Reshaping a minibinder for a CRISPR-associated protein

The target is a CRISPR-associated protein from the Bacteroidota/Chlorobiota group.

Target sequence: MLINLSNHPATSWGAPQRAAAAPYGPIEDWPFPAIPPEWDDRQVAALAQRYARRITDRLREAGPGPHAVHVMGEQTFTCTLVRLLQQKGILCLAATSHRIVEEDPTRGRKIAYFRFVRFRKYPVCLQSS

Starting binder sequence: GEERMVFDVFMFLGSDAAARELLEKFLAAPPSEGRQVLSDAVAKNKADISKDEFEVLLSLGERYRARVRAQ

This is the structural model for those sequences.
């Protein structure tokens, strides 16, 4: 199962991105939380811990896998959640893309879009000792 | 929007219906009763909520009220 924790639902993904997700089987779209700018690190951590617990339970419910969590959003929550999920052995992914800027010479303006490249694993910090 | 806040509350209570009920009750109550509304919802749903998580839920309820009033 792939849990898509982002504000880009899988129904909006292009064919290359859907193909890259296919090895994980079913996709569940989870909206990314709006992290209030007034929150401190304790409030971010409490929400991230709750999300990590719910994600773990949902993946266990889904069966043996393979599983992954696609995480794209506010950086302090993302960093915290990815660390918590990785401590549980859960694969965390980001999507990478090229930003393509093209000119429309008939309209005199630029058009920007994103072309998906890959899912990239969030690196795991390994302790040598 | 408001649906993201409902989903965040669902993460704590484990029920979409419970999350929506809590936010409606929180909106209807005076600000001074917000803690009691939340405490009652946690007890009703038998939610396993830490002290830090309770304060996060309270903050979400206050933001929900503020967002609705700004409309």
């Amino acid at each position: 199962m792939l849990i898509n924790l982002s504000n880009h639902p899988a129904t909006s993904w292009g064919a290359p991105q859907r193909a890259a997700a296919a090895p994980y089987g079913p996709i569940e779209d989870w909206p990314f939380p709006a992290i209030p700018p007034e929150w401190d690190d304790r409030q971010v951590a409490a929400l991230a811990q709750r999300y990590a617990r719910r994600i773990t339970d949902r993946l266990r419910e889904a069966g043996p896998g393979p599983h992954a969590v696609h995480v794209m959003g506010e950086q302090t929550f993302t960093c915290t959640l990815v660390r918590l999920l990785q401590q549980k052995g859960i694969l965390c992914l980001a999507a990478t893309s090229h930003r393509i800027v093209e000119e429309d010479p008939t309209r005199g303006r630029k058009i920007a879009y994103f072309r998906f490249v890959r899912f990239r694993k969030y690196p795991v910090c390994l302790q040598s000792s | 929007g408001e649906e993201r806040m409902v989903f965040d509350v669902f993460m704590f209570l484990g029920s979409d219906a419970a999350a929506r009920e809590l936010l409606e009750k929180f909106l209807a109550a005076p600000p001074s009763e917000g803690r009691q509304v939340l405490s009652d919802a946690v007890a009703k749903n038998k939610a396993d909520i830490s002290k830090d998580e309770f304060e996060v839920l309270l903050s979400l309820g206050e933001r929900y009220r503020a967002r609705v009033r700004a409309q």

All structures and binding effects described here are computed, not measured.

What does Asp8→Phe do in the binder's first helix? It is predicted to stabilize the complex and enters the parent sequence, the base for later rounds. Aspartate hydrogen-bonds to target Tyr51, whereas phenylalanine lies against target Pro31, Phe32 and Pro33, a nonpolar patch that probably suits a ring better than a charge. Binder Leu60 also reaches target Pro36, while binder Phe7 leaves Tyr51.

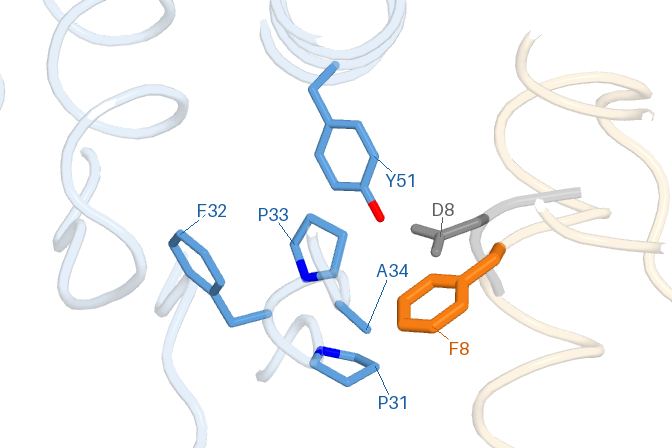
Asp8→Phe near target Pro31, Phe32, Pro33 and Tyr51, with the old side chain gray, the new one orange and target residues blue. Throughout, dashed lines are the polar contacts of just the one model drawn; the text counts only contacts that most of the models share.

How does Phe7→Tyr/Phe12→Tyr/Asp48→Thr/Val56→Ala fare? It scores far below the parent sequence, with no reliable bound structure. In the parent, Phe7 meets target Trp30 and Pro31, Phe12 meets target Leu47 and Arg50, and Val56 meets target Trp39, Gln43 and Leu47. Adding hydroxyls and trimming valine may spoil this packing, though no single substitution can be blamed.

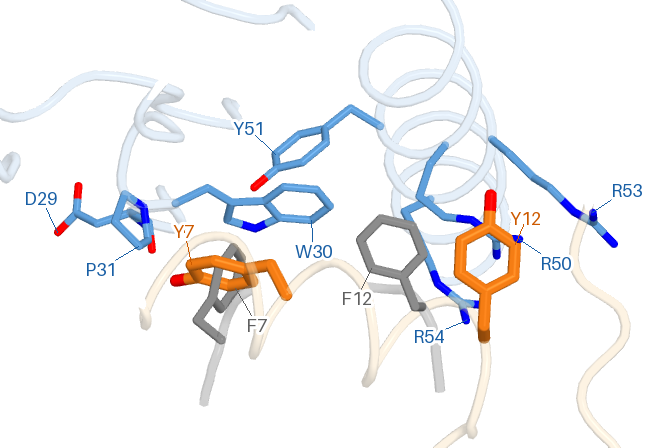
Phe7→Tyr/Phe12→Tyr overlaid on the parent's pose, near target Trp30, Pro31, Arg50 and Arg54.

Does Arg63→His, in the fourth helix, make a difference? The modelled interaction is about unchanged, so the parent stays. Both side chains rest on target Pro36, and a hydrogen bond replaces the salt bridge to target Glu38, suggesting that the charge pair is dispensable.

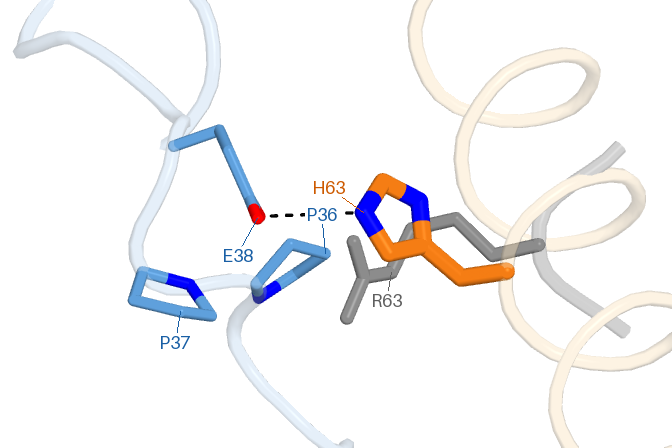
Arg63→His beside target Pro36, Pro37 and Glu38.

What follows from Phe10→Asp/Asp48→Trp? The pair is predicted to be highly damaging. Loop residue 48 keeps its backbone hydrogen bond to target Arg50 but loses its packing and salt bridge with target Arg53. Asp10 gains a backbone hydrogen bond to target Arg54, while binder Arg4 and Phe8 lose contacts with target Phe32 and Pro33, respectively. Replacing a ring with a charge may unsettle the first helix.

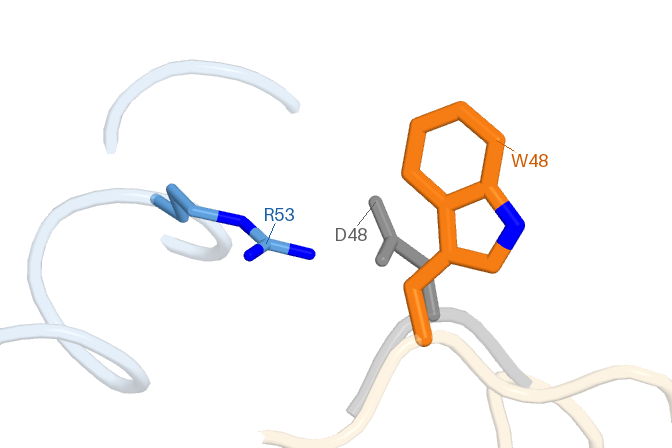
Asp48→Trp beside target Arg53.

And Ile49→Val, next along that loop? It scores level with the parent and is not kept. Either side chain only grazes target Arg50, which may be why one carbon matters little.

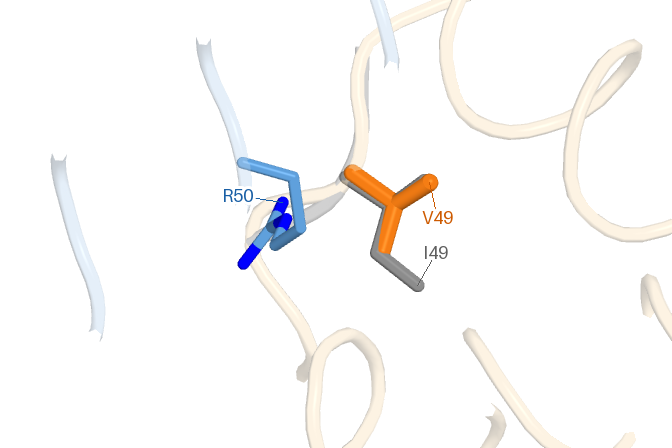
Ile49→Val beside target Arg50.

What about Arg4→Glu/Leu13→Phe/Pro31→Asp/Gly61→Leu in the binder? The set is predicted to be tolerated, without displacing the parent. Residue 4, in the first helix, trades hydrogen bonds to target Asn7 and the Phe32 backbone for packing against target Pro31. The other new residues make no lasting contact with the target.

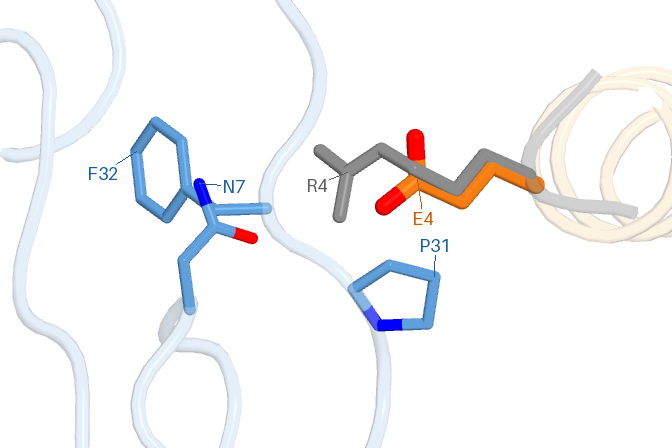
Arg4→Glu near target Asn7, Pro31 and Phe32.

Does Ile49→Val/Arg67→Glu shift the balance? The prediction hardly moves, and the parent stands. Valine again skims target Arg50, and residue 67 has no stable target partner with either charge.

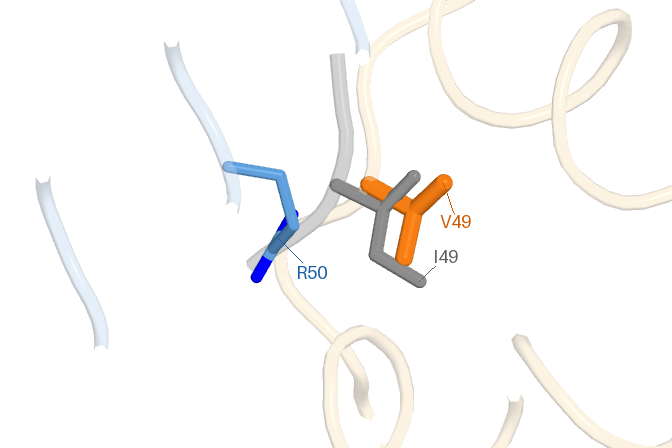
Ile49→Val next to target Arg50.

How does the complex respond to Arg4→Glu/Met11→Phe? The modelled interaction gets much weaker, and the binder cannot be placed with confidence. Met11, in the first helix, normally nestles among target Trp30, Tyr51 and Arg54. Since Glu4 is tolerated in an earlier combination, the likelier cause is a rigid ring where flexible methionine fits.

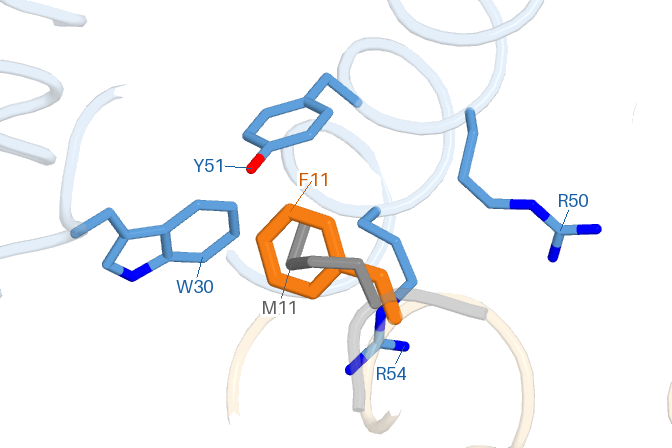
Met11→Phe among target Trp30, Arg50, Tyr51 and Arg54.

What happens with Asp52→Glu/Glu53→Asp in the fourth helix? The swap is predicted to destabilize the complex severely, leaving its arrangement uncertain. In the parent, Asp52 forms a salt bridge with target Arg42, and Glu53 with target Arg50. Both charges survive the swap, so side-chain reach probably matters at one or both positions.

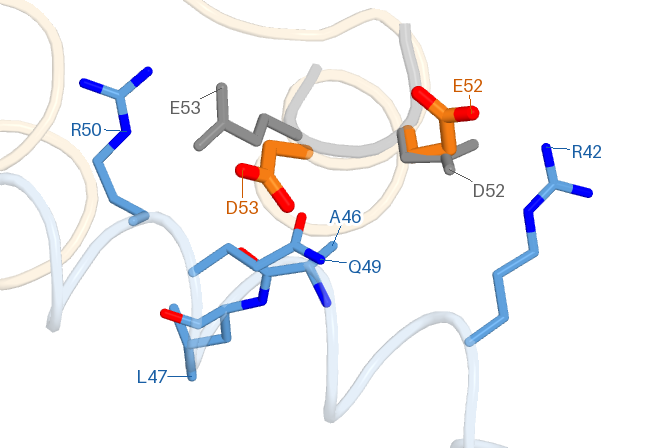
Asp52→Glu/Glu53→Asp overlaid on the parent's pose, near target Arg42 and Arg50.

Where does Arg4→Glu/Gly14→Pro land? It scores about even with the parent and is set aside. Glu4 again gives up arginine's hydrogen bonds and leans on target Pro31. Loop residue 14 loses a faint contact with target Arg54, to which binder Phe10 gains a backbone hydrogen bond.

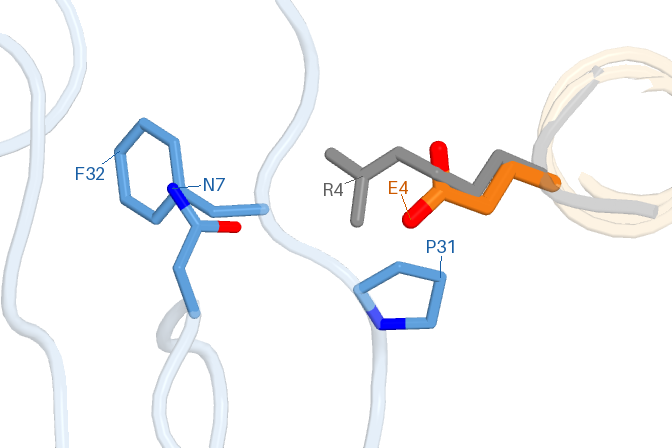
Arg4→Glu with target Asn7, Pro31 and Phe32.

What comes of Phe8→Ala/Arg63→His? The pair is predicted to be advantageous, and both join the parent sequence. Ala8 surrenders the ring's packing and only brushes target Pro33 and Tyr51, while His63 keeps target Pro36 without the Glu38 salt bridge. Binder Arg4 gains packing against target Asn7 and Ala34, but binder Glu53 and Val56 lose some of theirs. These contacts do not readily explain the gain. His63 alone is neutral, which points to Ala8 or the combination.

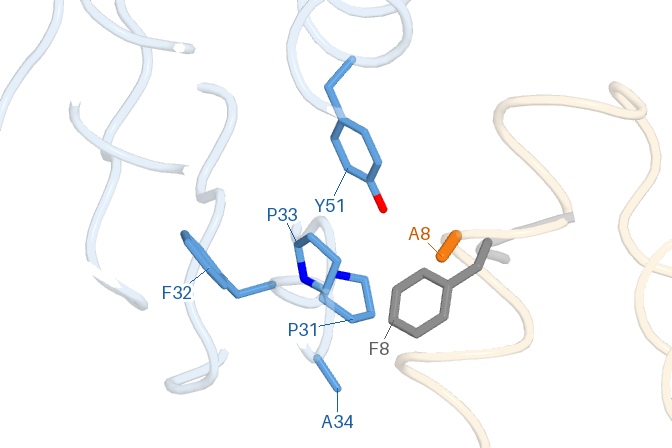
Phe8→Ala near target Pro31, Phe32, Pro33 and Tyr51.

How does Phe7→Met/Met11→Trp/Asp48→Glu/Glu53→Tyr compare? It scores far below the new parent and yields no trustworthy complex. The substitutions alter both residues lying against target Trp30 and remove the acid paired with target Arg50. Crowding at position 11 and the lost charge are plausible causes that this round cannot separate.

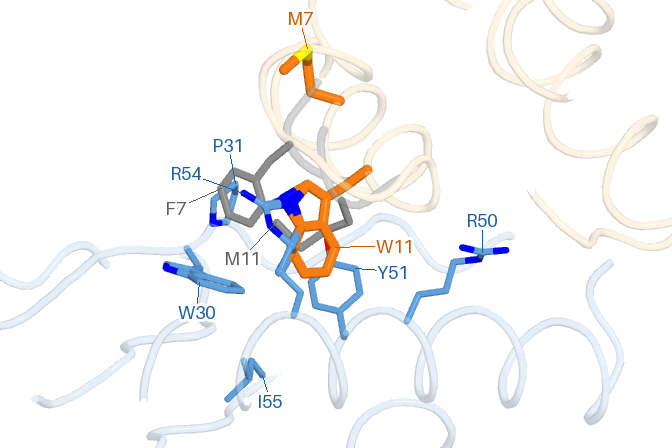
Phe7→Met/Met11→Trp near target Trp30, Pro31, Tyr51 and Arg54.

What is the effect of Arg4→Ser/Asn45→Glu/Glu62→Arg/Arg67→Glu? The modelled interaction gets stronger, and all four are carried forward. Ser4 sheds arginine's packing against target Asn7, Pro31 and Ala34 but keeps the hydrogen bond to the target's Phe32 backbone. Binder Phe12 regains a backbone hydrogen bond to target Arg54. The other new residues have no persistent target contact and might act through overall charge or helix stability, so the credit remains unassigned.

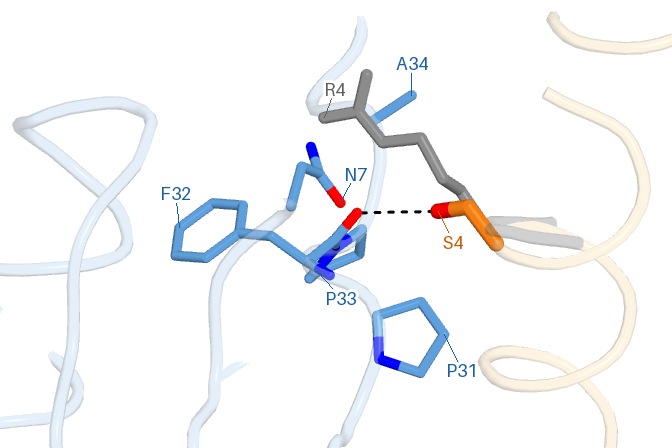
Arg4→Ser near target Asn7, Pro31, Phe32 and Ala34.

And Ser4→Glu/Met11→Phe/Val56→Ile/His63→Gln? This set is predicted to be very damaging, and no dependable binding geometry emerges. All four positions touch the target in the parent, including Val56 against target Trp39, Gln43 and Ala46. Suspicion again falls on a ring at position 11, although the other substitutions may contribute.

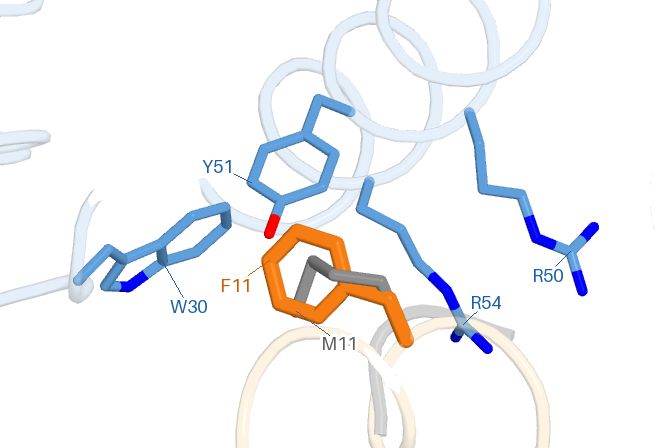
Met11→Phe beside target Trp30, Tyr51 and Arg54.

What does Asp48→Glu do alone? It is predicted to be tolerated, with no gain, so aspartate stays. The backbone hydrogen bond to target Arg50 persists while the salt bridge to target Arg53 disappears. Losing that bridge is therefore unlikely to explain the earlier large drops by itself.

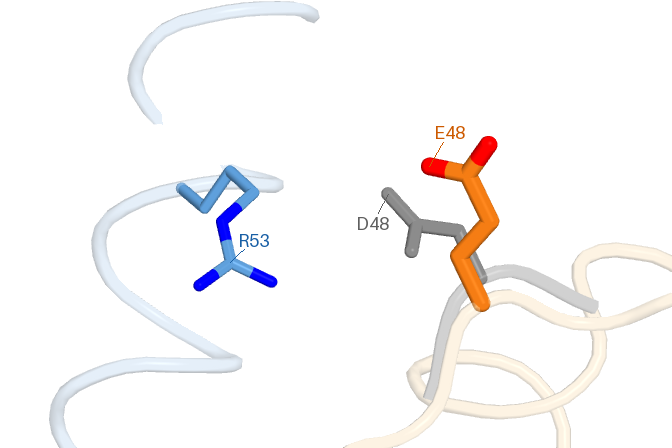
Asp48→Glu beside target Arg53.

How does Ser4→Leu/Asp48→Tyr/Ile49→Gln/Leu60→Tyr turn out? The modelled interaction gets far weaker. Tyr60 retains leucine's contacts with target Pro36 and Trp39, adding packing against target Ala34 and a hydrogen bond to its backbone. However, Leu4 exchanges the bond to target Phe32 for contact with Pro31, and Tyr48 loses target Arg53, while Gln49 stays peripheral. The lost polar contacts or awkward bulk may outweigh the additions.

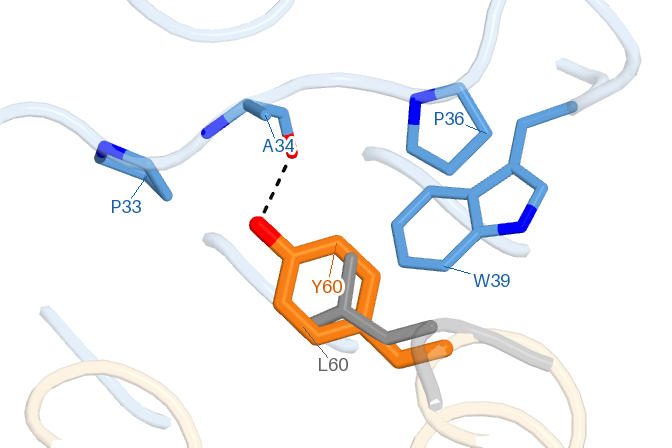
Leu60→Tyr near target Pro33, Ala34, Pro36 and Trp39.

What does Ser4→Glu/Asp48→Glu/Ile49→Leu/His63→Arg bring? It scores below the parent. Arg63 restores the salt bridge to target Glu38, but Glu4 bonds to target Asn7 instead of Phe32, Glu48 lacks the bridge to target Arg53, and binder Leu60 slips off target Pro36. Leu49 remains at the fringe of target Arg50. Several small losses may add up.

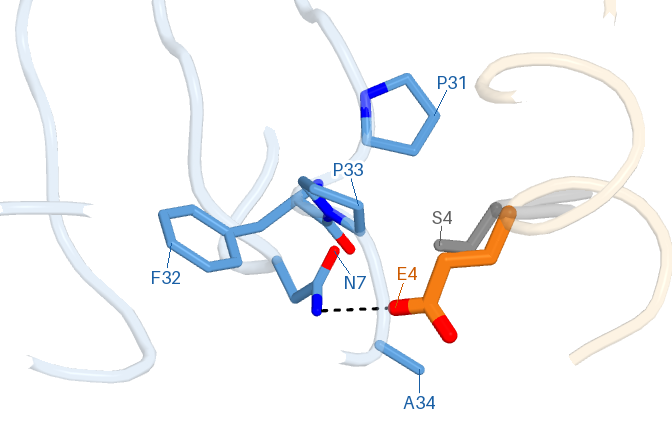
Ser4→Glu near target Asn7, Pro31 and Phe32.

The best design overall carries Arg4→Ser/Asp8→Ala/Asn45→Glu/Glu62→Arg/Arg63→His/Arg67→Glu. It scores far above the starting binder, and its interface is predicted with confidence.

Final binder sequence: GEESMVFAVFMFLGSDAAARELLEKFLAAPPSEGRQVLSDAVAKEKADISKDEFEVLLSLGRHYRAEVRAQ

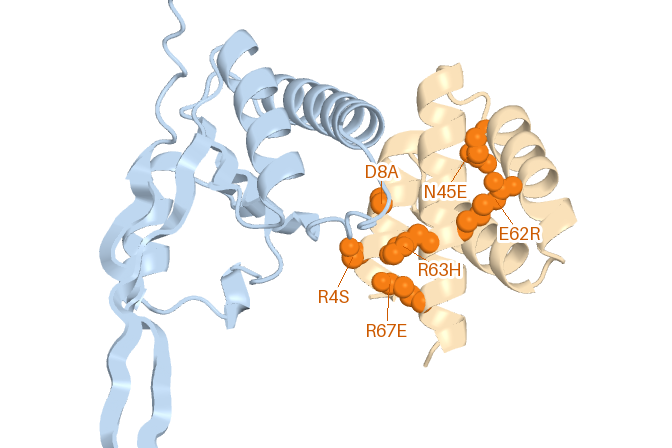
The final complex, with the target pale blue, the binder pale orange and side chains that differ from the start as orange spheres.

What, then, does this target want? In the binder's first helix, the predictions favor Phe7 against target Trp30 and Pro31, flexible Met11 among target Trp30, Tyr51 and Arg54, and Phe12 against target Leu47 and Arg50. They prefer a nonpolar residue to aspartate at position 8, where alanine suffices. Position 4 accepts several polar residues, with serine bonding to the target's Phe32 backbone in the best design.

Further along, the predictions favor acids at binder positions 48 and 53, near target Arg53 and Arg50. Binder Val56 and Leu60 supply aliphatic packing around target Trp39, Ser59 hydrogen-bonds to it, and histidine or arginine at 63 covers target Pro36. The changes to avoid appear to be aromatic rings at 11 or 48, swapped acid lengths at 52 and 53, and tyrosines at 7 and 12 together with a smaller residue at 56, although each warning rests on substitutions made in combination.